A phenylalanine sits on a loop between two prolines, with helices carrying polar and charged side chains close by. It marks the site studied here on an acyl-CoA transferase from Gammaproteobacteria.

The target sequence: MVLLLVPFSAVVFAQTDDPLLSENANGYVARILSDSPDEVANALERVEKLYTEGKLPQGANPIAIILHGPEVEIFFKDNYDEYKRIVDLAARLSAFGLVDVRVCETQSGIMGRSRTSIHSFIGTVPFGPTAVKRLLDQQNYVYF

The starting design, a helical minibinder of 83 residues: STTEEIKELAKDILELLKNSKDNKKIAKLVIKFLKLLLKNKYYRKMPENLDKIAKEMEEVAEEVEKTGKGREEVRLFLELFAN

Predicted starting complex, target first:
């Protein structure tokens, strides 16, 4: 069993704790700060990089990516040409079981969109913020 | 219209969230908001299942009353209807 953290004085833990290795976390949820397709792309690219570097443990839960602001529009079918790069990356990573991308039904509904407007590989949740809270509080997820 | 009533009630609860720790009153008003939401003809046309969404938010309101947790989720939800 690895040691390390206790023998140190009150030093910073966060930089030496690999969240995928040293914690009792069941999984990871991306922090999307809203309104930014770039943040969604960055989260997906980080997962891809970790995978290609061999840093994702076998059998790990997919990284949860839950969209609950206007950026949900990335995954509307009729916006595909605008977001092709992001959607294709999400589809590839989902097919490999590396990400679980979900869209908030409340946000999409306010925008006049239904499940049929959303790509079939994308999941939905009734309300995004409560889904994130459940992962963090009840399922022992941590922010990615 | 009832859409305007929903918008105004959302704004009132958002203001209460800023200025009060009375979680019982907040939870009661959220329940009232959900009842109005479910009766609103415009929002009943939302493509997703409004009943499921309202049920989830009712549970959050109960948690706010009992423990104080969930106030941020209530705030984010109401922001969708206040504007």
């Amino acid at each position: 069993m690895v040691l390390l953290l206790v023998p140190f004085s009150a030093v910073v833990f966060a930089q030496t704790d690999d969240p995928l290795l040293s914690e009792n976390a069941n999984g990871y949820v991306a922090r999307i700060l809203s309104d930014s397709p770039d943040e969604v792309a960055n989260a997906l690219e980080r997962v891809e990089k970790l995978y290609t570097e061999g840093k994702l443990p076998q059998g790990a839960n997919p990284i949860a990516i839950i969209l609950h602001g206007p950026e949900v529009e990335i995954f509307f079918k009729d916006n595909y040409d605008e977001y092709k790069r992001i959607v294709d990356l999400a589809a590839r990573l989902s097919a490999f079981g590396l990400v679980d991308v979900r869209v908030c039904e409340t946000q999409s509904g306010i925008m006049g969109r239904s499940r049929t407007s959303i790509h079939s590989f994308i999941g939905t949740v009734p309300f995004g913020p409560t889904a994130v809270k459940r992962l963090l509080d009840q399922q022992n997820y941590v922010y990615f | 219209s009832t859409t305007e009533e929903i918008k105004e009630l959302a704004k009132d609860i958002l203001e209460l969230l800023k200025n009060s720790k009375d979680n019982k009153k907040i939870a009661k008003l959220v329940i009232k908001f959900l009842k109005l939401l479910l009766k609103n003809k415009y929002y009943r046309k939302m493509p997703e299942n409004l009943d499921k969404i309202a049920k989830e938010m009712e549970e959050v309101a109960e948690e706010v009353e009992k423990t104080g947790k969930g106030r941020e989720e209530v705030r984010l939800f109401l922001e969708l209807f206040a504007n």

All the structures and binding effects described here come from computation, and none has been measured. Each round makes replacements in the parent sequence, meaning the best binder so far, and is compared with it. Replacements are always in the binder, and residues numbered above 100 always belong to the target.

Problem: What happens with lysine in place of Glu48, tyrosine in place of Glu56 and leucine in place of Phe77?

Solution: A large predicted loss, with no reliable bound structure. In the parent, loop residue Glu48 hydrogen-bonds to the backbone of Arg115, Glu56 on helix 4 forms a salt bridge with Arg134, and Phe77 on helix 5 rests against Thr106 and Phe127. Any of the three replacements could be responsible.

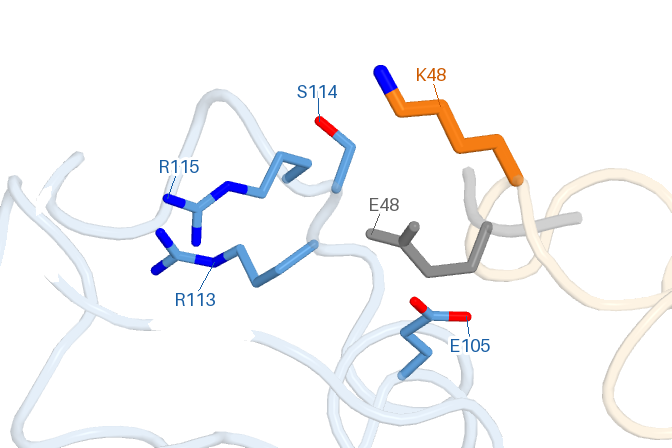
Lysine in place of Glu48, laid onto the earlier pose near Glu105 and Arg115, with the old side chain gray, the new one orange and target residues blue. Each close-up shows one of several predicted models, with close polar atoms joined by dashes; the text counts only contacts that most of the models share.

Problem: What does methionine in place of Glu73 do alone?

Solution: It makes a far poorer predicted binder, which the model cannot place with confidence. Glu73, on helix 5, lies against Pro129, Thr130 and Lys133. Methionine offers similar length without the charge, so an acid near Lys133 may matter.

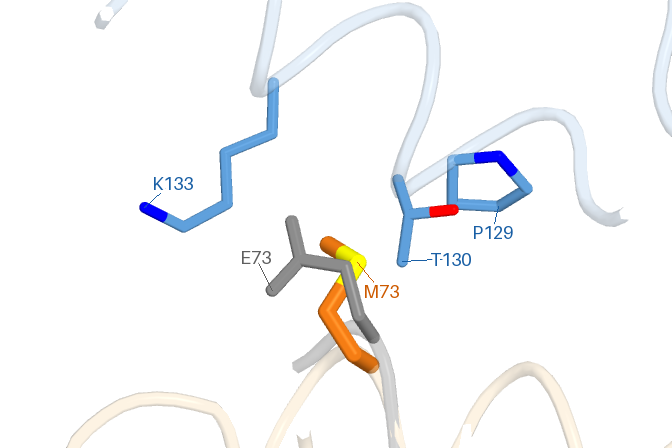
Methionine in place of Glu73, beside Pro129, Thr130 and Lys133.

Problem: How about glutamine in place of Glu56, isoleucine in place of Val60 and methionine in place of Leu76?

Solution: The predicted loss is large. Gln56 keeps glutamate's hydrogen bond to Thr130 but, being neutral, gives up the salt bridge to Arg134, a plausible cost. Ile60 meets Thr130 more fully than valine does, and Met76 stays on Pro129. Elsewhere, the binder's Phe81 leaves Ile110.

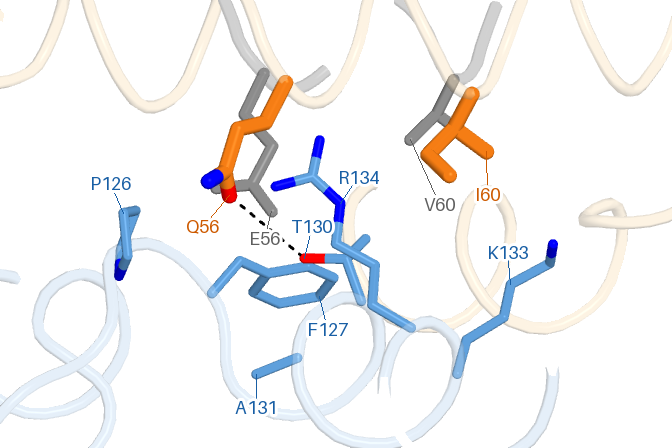
Glutamine in place of Glu56 and isoleucine in place of Val60, near Thr130, Lys133 and Arg134.

Problem: What follows from phenylalanine in place of Ile53, aspartate in place of Glu73 and methionine in place of Phe77?

Solution: Another large predicted loss, and the pose is uncertain. Ile53, on helix 4, fits against Thr106 and Pro126, where a ring might be too bulky. Aspartate also shortens the reach of position 73, and methionine removes the ring beside Phe127.

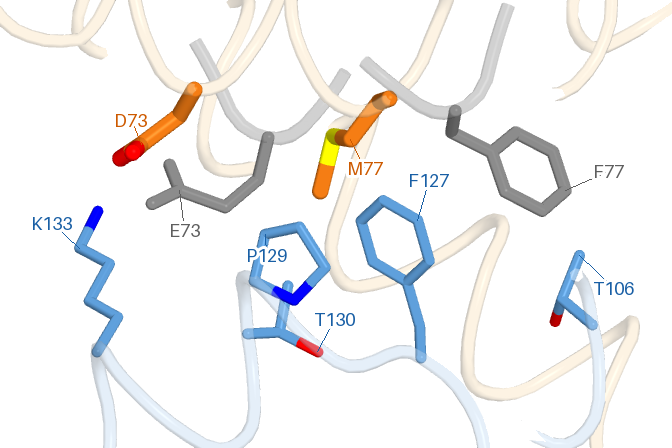
Aspartate in place of Glu73 and methionine in place of Phe77, near Thr106, Phe127 and Lys133.

Problem: What about methionine in place of Leu36 and histidine in place of Pro47?

Solution: This is a better predicted binder, and it becomes the parent sequence. Pro47, in the loop after helix 3, touches Gly109, Arg113 and Ser114, whereas histidine lies against Thr106, Gly109 and Ile110. Nearby, Asn49 gains a hydrogen bond to Glu105, and Glu48 loses its contact with that like charge. Position 36, on helix 2, has no lasting target contact either way, so histidine is the likelier cause, though it is not tested alone.

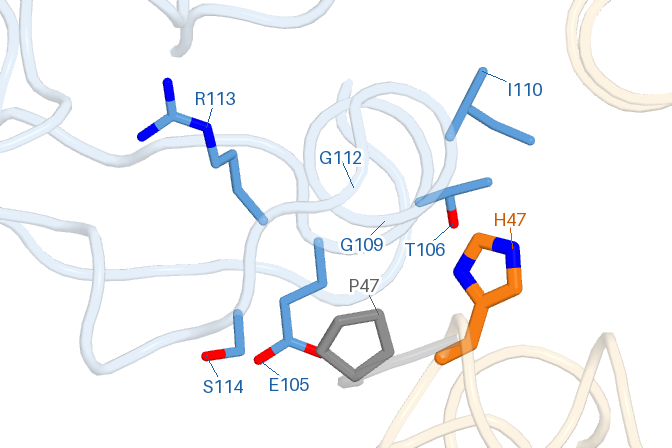
Histidine in place of Pro47, with Thr106, Gly109, Ile110, Arg113 and Ser114.

Problem: How does the new parent take aspartate in place of Glu73 and valine in place of Phe77?

Solution: It becomes a much poorer predicted binder, without a dependable pose. Both side chains shrink, which may leave helix 5 short of the surface running from Phe127 to Lys133, even though the negative charge remains.

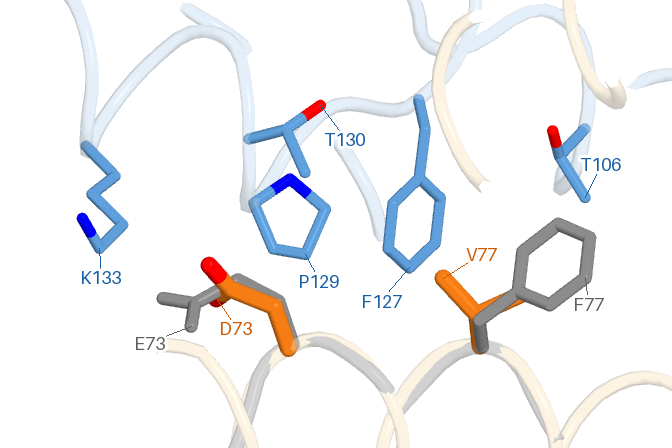
Aspartate in place of Glu73 and valine in place of Phe77, laid onto the earlier pose near Phe127 and Lys133.

Problem: And leucine in place of Glu73 with tyrosine in place of Phe77?

Solution: Again the predicted loss is large and the complex unresolved. Leucine removes the acid beside Lys133. Tyrosine keeps the ring against Thr106 and Phe127 but adds a hydroxyl that may lack room or a partner.

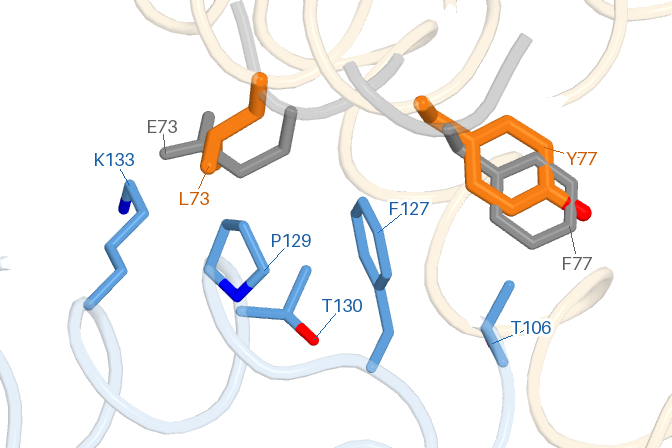
Leucine in place of Glu73 and tyrosine in place of Phe77, near Thr106, Phe127 and Lys133.

Problem: What comes of leucine in place of Met46 and phenylalanine in place of Leu80?

Solution: A far poorer predicted binder, with no trustworthy placement. Met46, on helix 3, covers Gly109 and Ile110, while Leu80, on helix 5, touches Thr106. Branched leucine may fit less well than flexible methionine, but the two effects cannot be separated here.

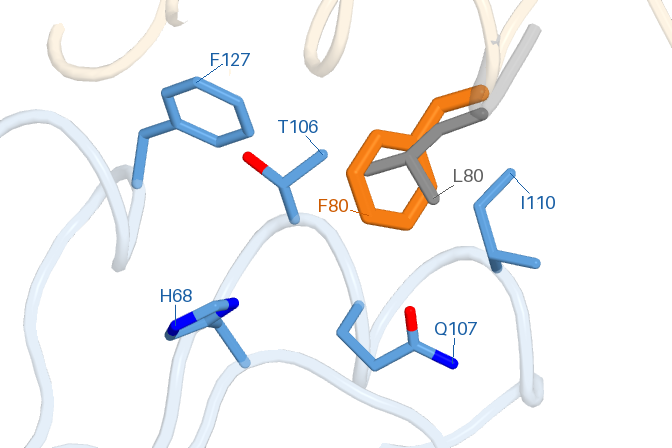
Phenylalanine in place of Leu80, near Thr106, Gln107, Ile110 and Phe127.

Problem: What is the effect of arginine in place of Glu48 and glutamine in place of Glu56?

Solution: A large predicted loss, leaving the binding mode unclear. Both acids have partners in the parent: the Arg115 backbone for Glu48, and Thr130 and Arg134 for Glu56. Removing two negative charges and adding a positive one probably suits this arginine-bearing surface badly.

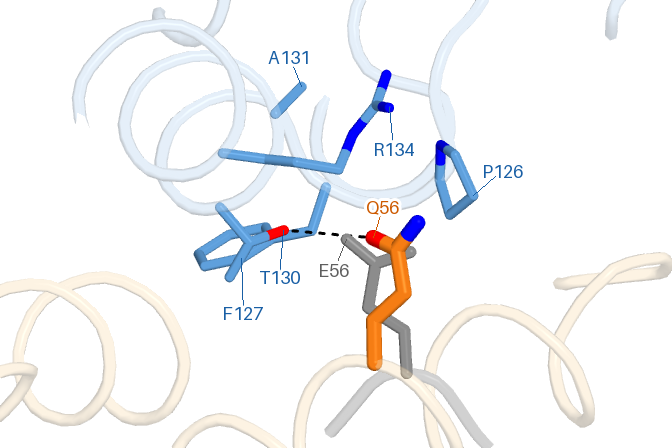
Glutamine in place of Glu56, near Pro126, Thr130 and Arg134.

Problem: How do tyrosine in place of Glu48, isoleucine in place of Asn49 and lysine in place of Phe77 fare?

Solution: They give a much poorer predicted binder that finds no convincing pose. The loop gives up the side chains that hydrogen-bond to Arg115 and Glu105, and a charge replaces the ring beside Phe127. Each is a possible cost.

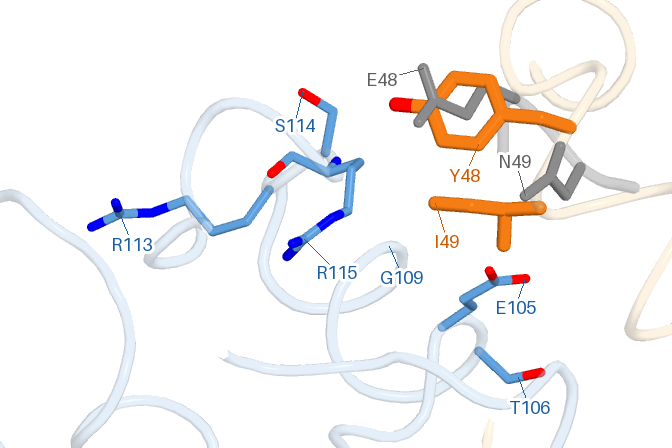
Tyrosine in place of Glu48 and isoleucine in place of Asn49, laid onto the earlier pose near Glu105 and Arg115.

Problem: What about serine in place of Glu48 and methionine in place of Phe77?

Solution: The pair brings a large predicted loss and an unreliable pose. Serine may be too short to reach the Arg115 backbone. Methionine is hydrophobic but lacks the flat face that phenylalanine offers Thr106 and Phe127.

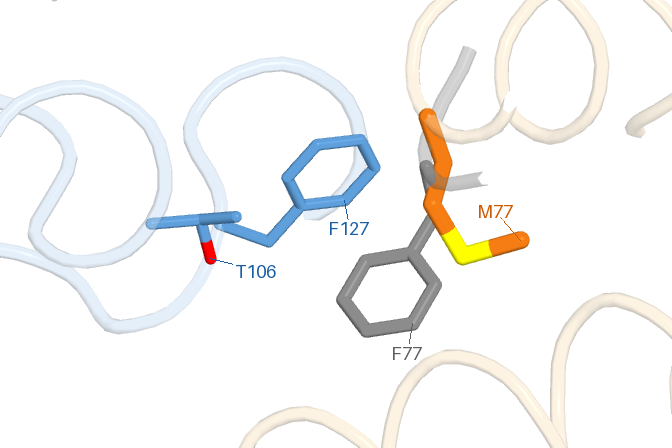
Methionine in place of Phe77, beside Thr106 and Phe127.

Problem: What happens with arginine in place of Asn49 and glutamine in place of Ile53?

Solution: This is a far poorer predicted binder, and its position is uncertain. Arginine could in principle pair with Glu105, but is much longer than the asparagine bonded there. Glutamine puts a polar group where isoleucine meets Thr106 and Pro126.

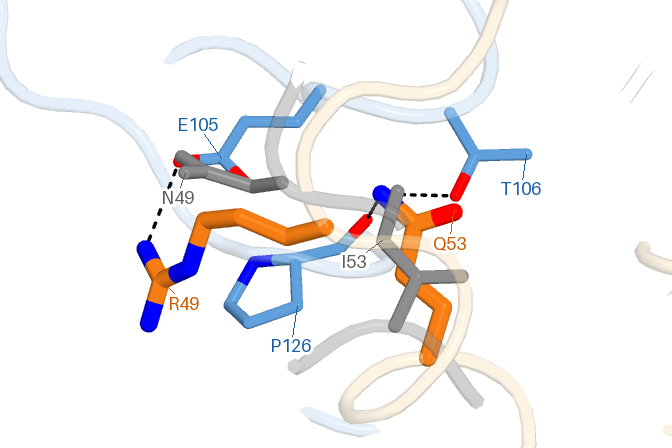
Arginine in place of Asn49 and glutamine in place of Ile53, near Glu105, Thr106 and Pro126.

Problem: What follows from phenylalanine in place of His47, leucine in place of Val60 and phenylalanine in place of Leu80?

Solution: A predicted gain, and all three enter the parent sequence. Phe47 covers Thr106, Gly109 and Ile110 as histidine does, with a more hydrophobic ring. Leu60, on helix 4, reaches Lys133 as well as Thr130. Phe80 extends from Thr106 to Gln107, Ile110 and Phe127.

Broader packing probably helps, though no one replacement can take the credit. Phe80 also appears in the earlier loss alongside Leu46, so its neighbours seem to matter.

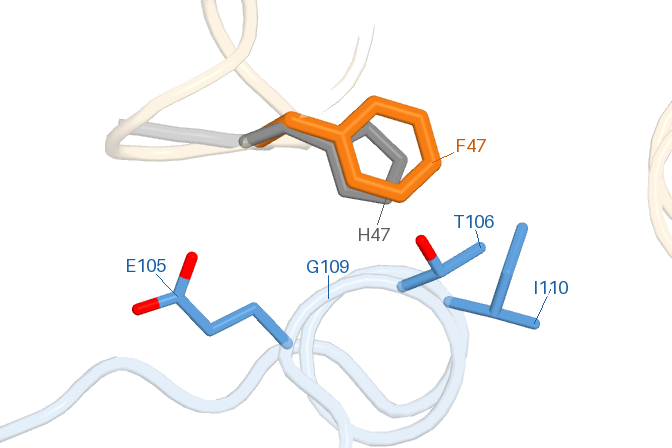
Phenylalanine in place of His47, beside Thr106, Gly109 and Ile110.

Problem: How about isoleucine in place of Glu48, valine in place of Glu56 and glutamine in place of Lys69?

Solution: The result is a poorer predicted binder. Ile48 loses the hydrogen bond to Arg115 and only grazes Ser114. Val56 still touches Pro126 and Thr130 but cannot hydrogen-bond to the threonine. Loop position 69 stays marginal, so the lost polar contacts are the likelier explanation.

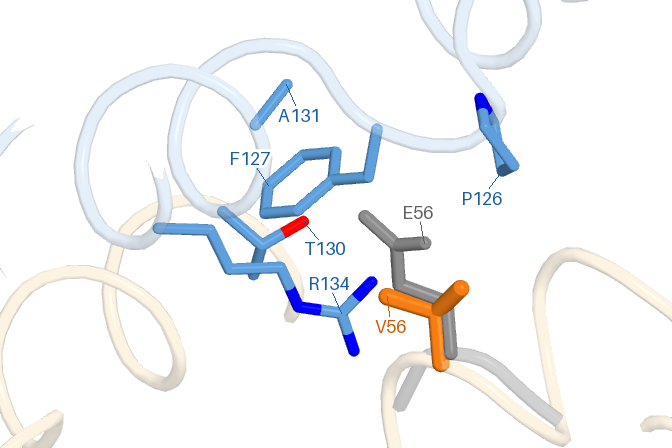
Valine in place of Glu56, near Pro126, Thr130 and Arg134.

Problem: What do tyrosine in place of Phe47, glutamine in place of Glu48 and glutamate in place of Phe77 do?

Solution: They cause a large predicted loss, with no credible complex. A charge against Phe127 could be costly, as could a hydroxyl on the ring near Ile110 or a neutral partner for the Arg115 backbone.

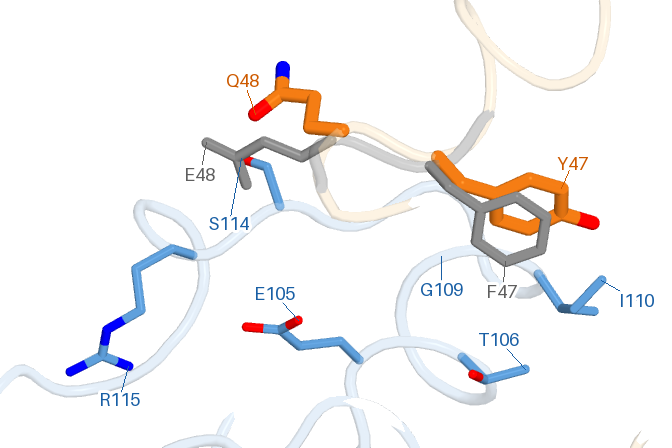
Tyrosine in place of Phe47 and glutamine in place of Glu48, laid onto the earlier pose near Ile110 and Arg115.

Problem: What does isoleucine in place of Met57 do alone?

Solution: It makes a better predicted binder and is carried forward. Both side chains reach from helix 4 to Phe127, so that contact alone does not explain the gain. The stiffer isoleucine may seat the helix differently: the binder's Lys52 gains a salt bridge to Glu105, while Leu60 leaves Lys133.

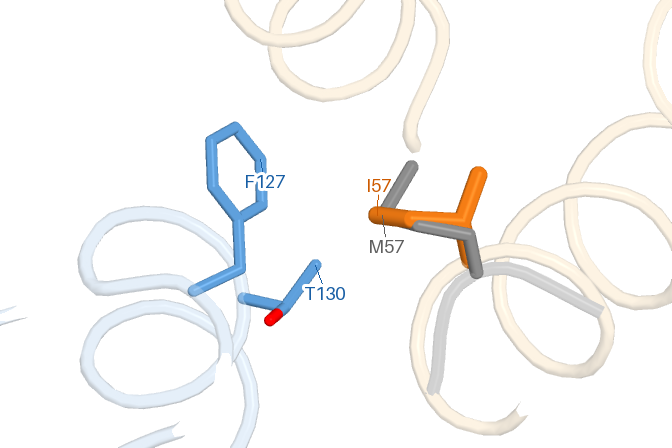
Isoleucine in place of Met57, near Phe127 and Thr130.

Problem: What comes of methionine in place of Glu48 and threonine in place of Leu60?

Solution: A predicted loss. Met48 touches Glu105, Ser114 and Arg115 but drops the backbone hydrogen bond. The smaller Thr60 still meets Thr130, and the salt bridge from Lys52 to Glu105 disappears. Extra packing apparently does not make up for these changes.

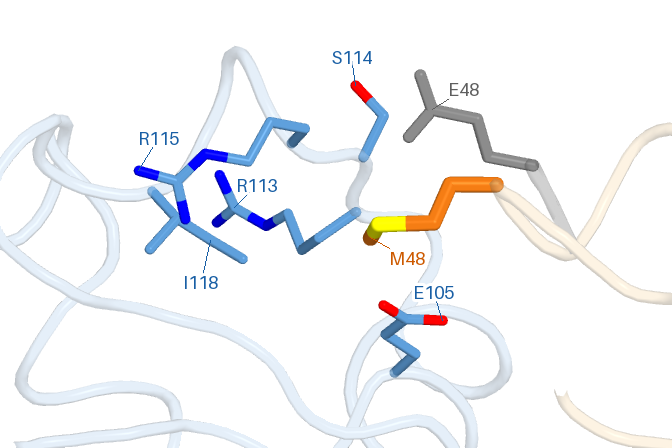
Methionine in place of Glu48, near Glu105, Ser114 and Arg115.

Problem: What happens with glutamine in place of Glu56, alanine in place of Gly70 and arginine in place of Glu73?

Solution: The variant is a far poorer predicted binder, with no settled pose. Glutamine cannot keep the salt bridge to Arg134, and arginine brings a like charge toward Lys133. Gly70 only brushes that lysine, though alanine might strain its loop.

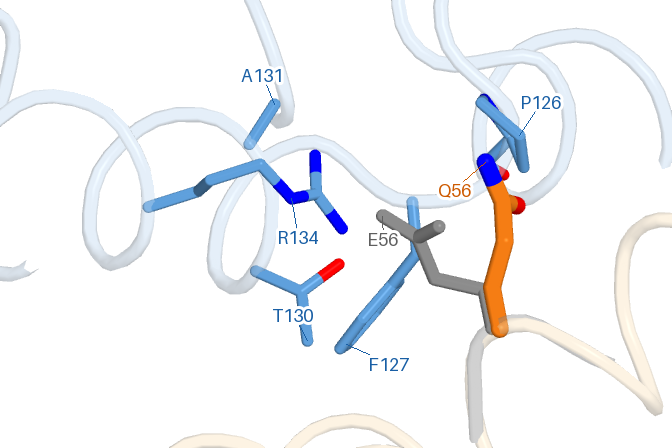
Glutamine in place of Glu56, laid onto the earlier pose near Thr130 and Arg134.

The best design carries Met36, Phe47, Ile57, Leu60 and Phe80. It is a far better predicted binder than the start, and its interface is modelled with confidence.

Its sequence: STTEEIKELAKDILELLKNSKDNKKIAKLVIKFLKMLLKNKYYRKMFENLDKIAKEIEELAEEVEKTGKGREEVRLFLEFFAN

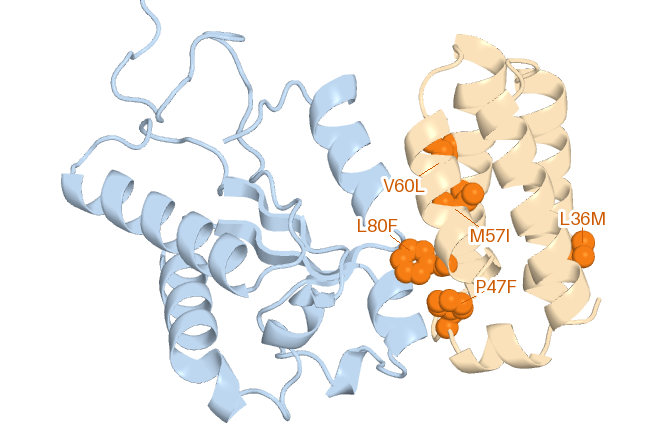
The whole final complex, with the target pale blue, the binder pale orange and side chains that differ from the start as orange spheres.

The predictions favor a hydrophobic centre on the binder. Phe47, Phe77 and Phe80 gather around the target's Thr106, with Ile110 and Phe127 on either side. Met46 meets Ile110, Ile53 meets Pro126, Ile57 meets Phe127, and Leu60 and Leu76 rest on Thr130 and Pro129.

Around that centre they favor matched polar groups: Glu48 for the Arg115 backbone, Lys52 for Glu105, Glu56 for Thr130 and Arg134, and Glu63 and Glu73 near Lys133. They argue against giving up Glu48, Glu56, Glu73 or Phe77, since every variant that does so is a predicted loss. Of those four, only Glu73 is tested alone, so the case for the others is less direct.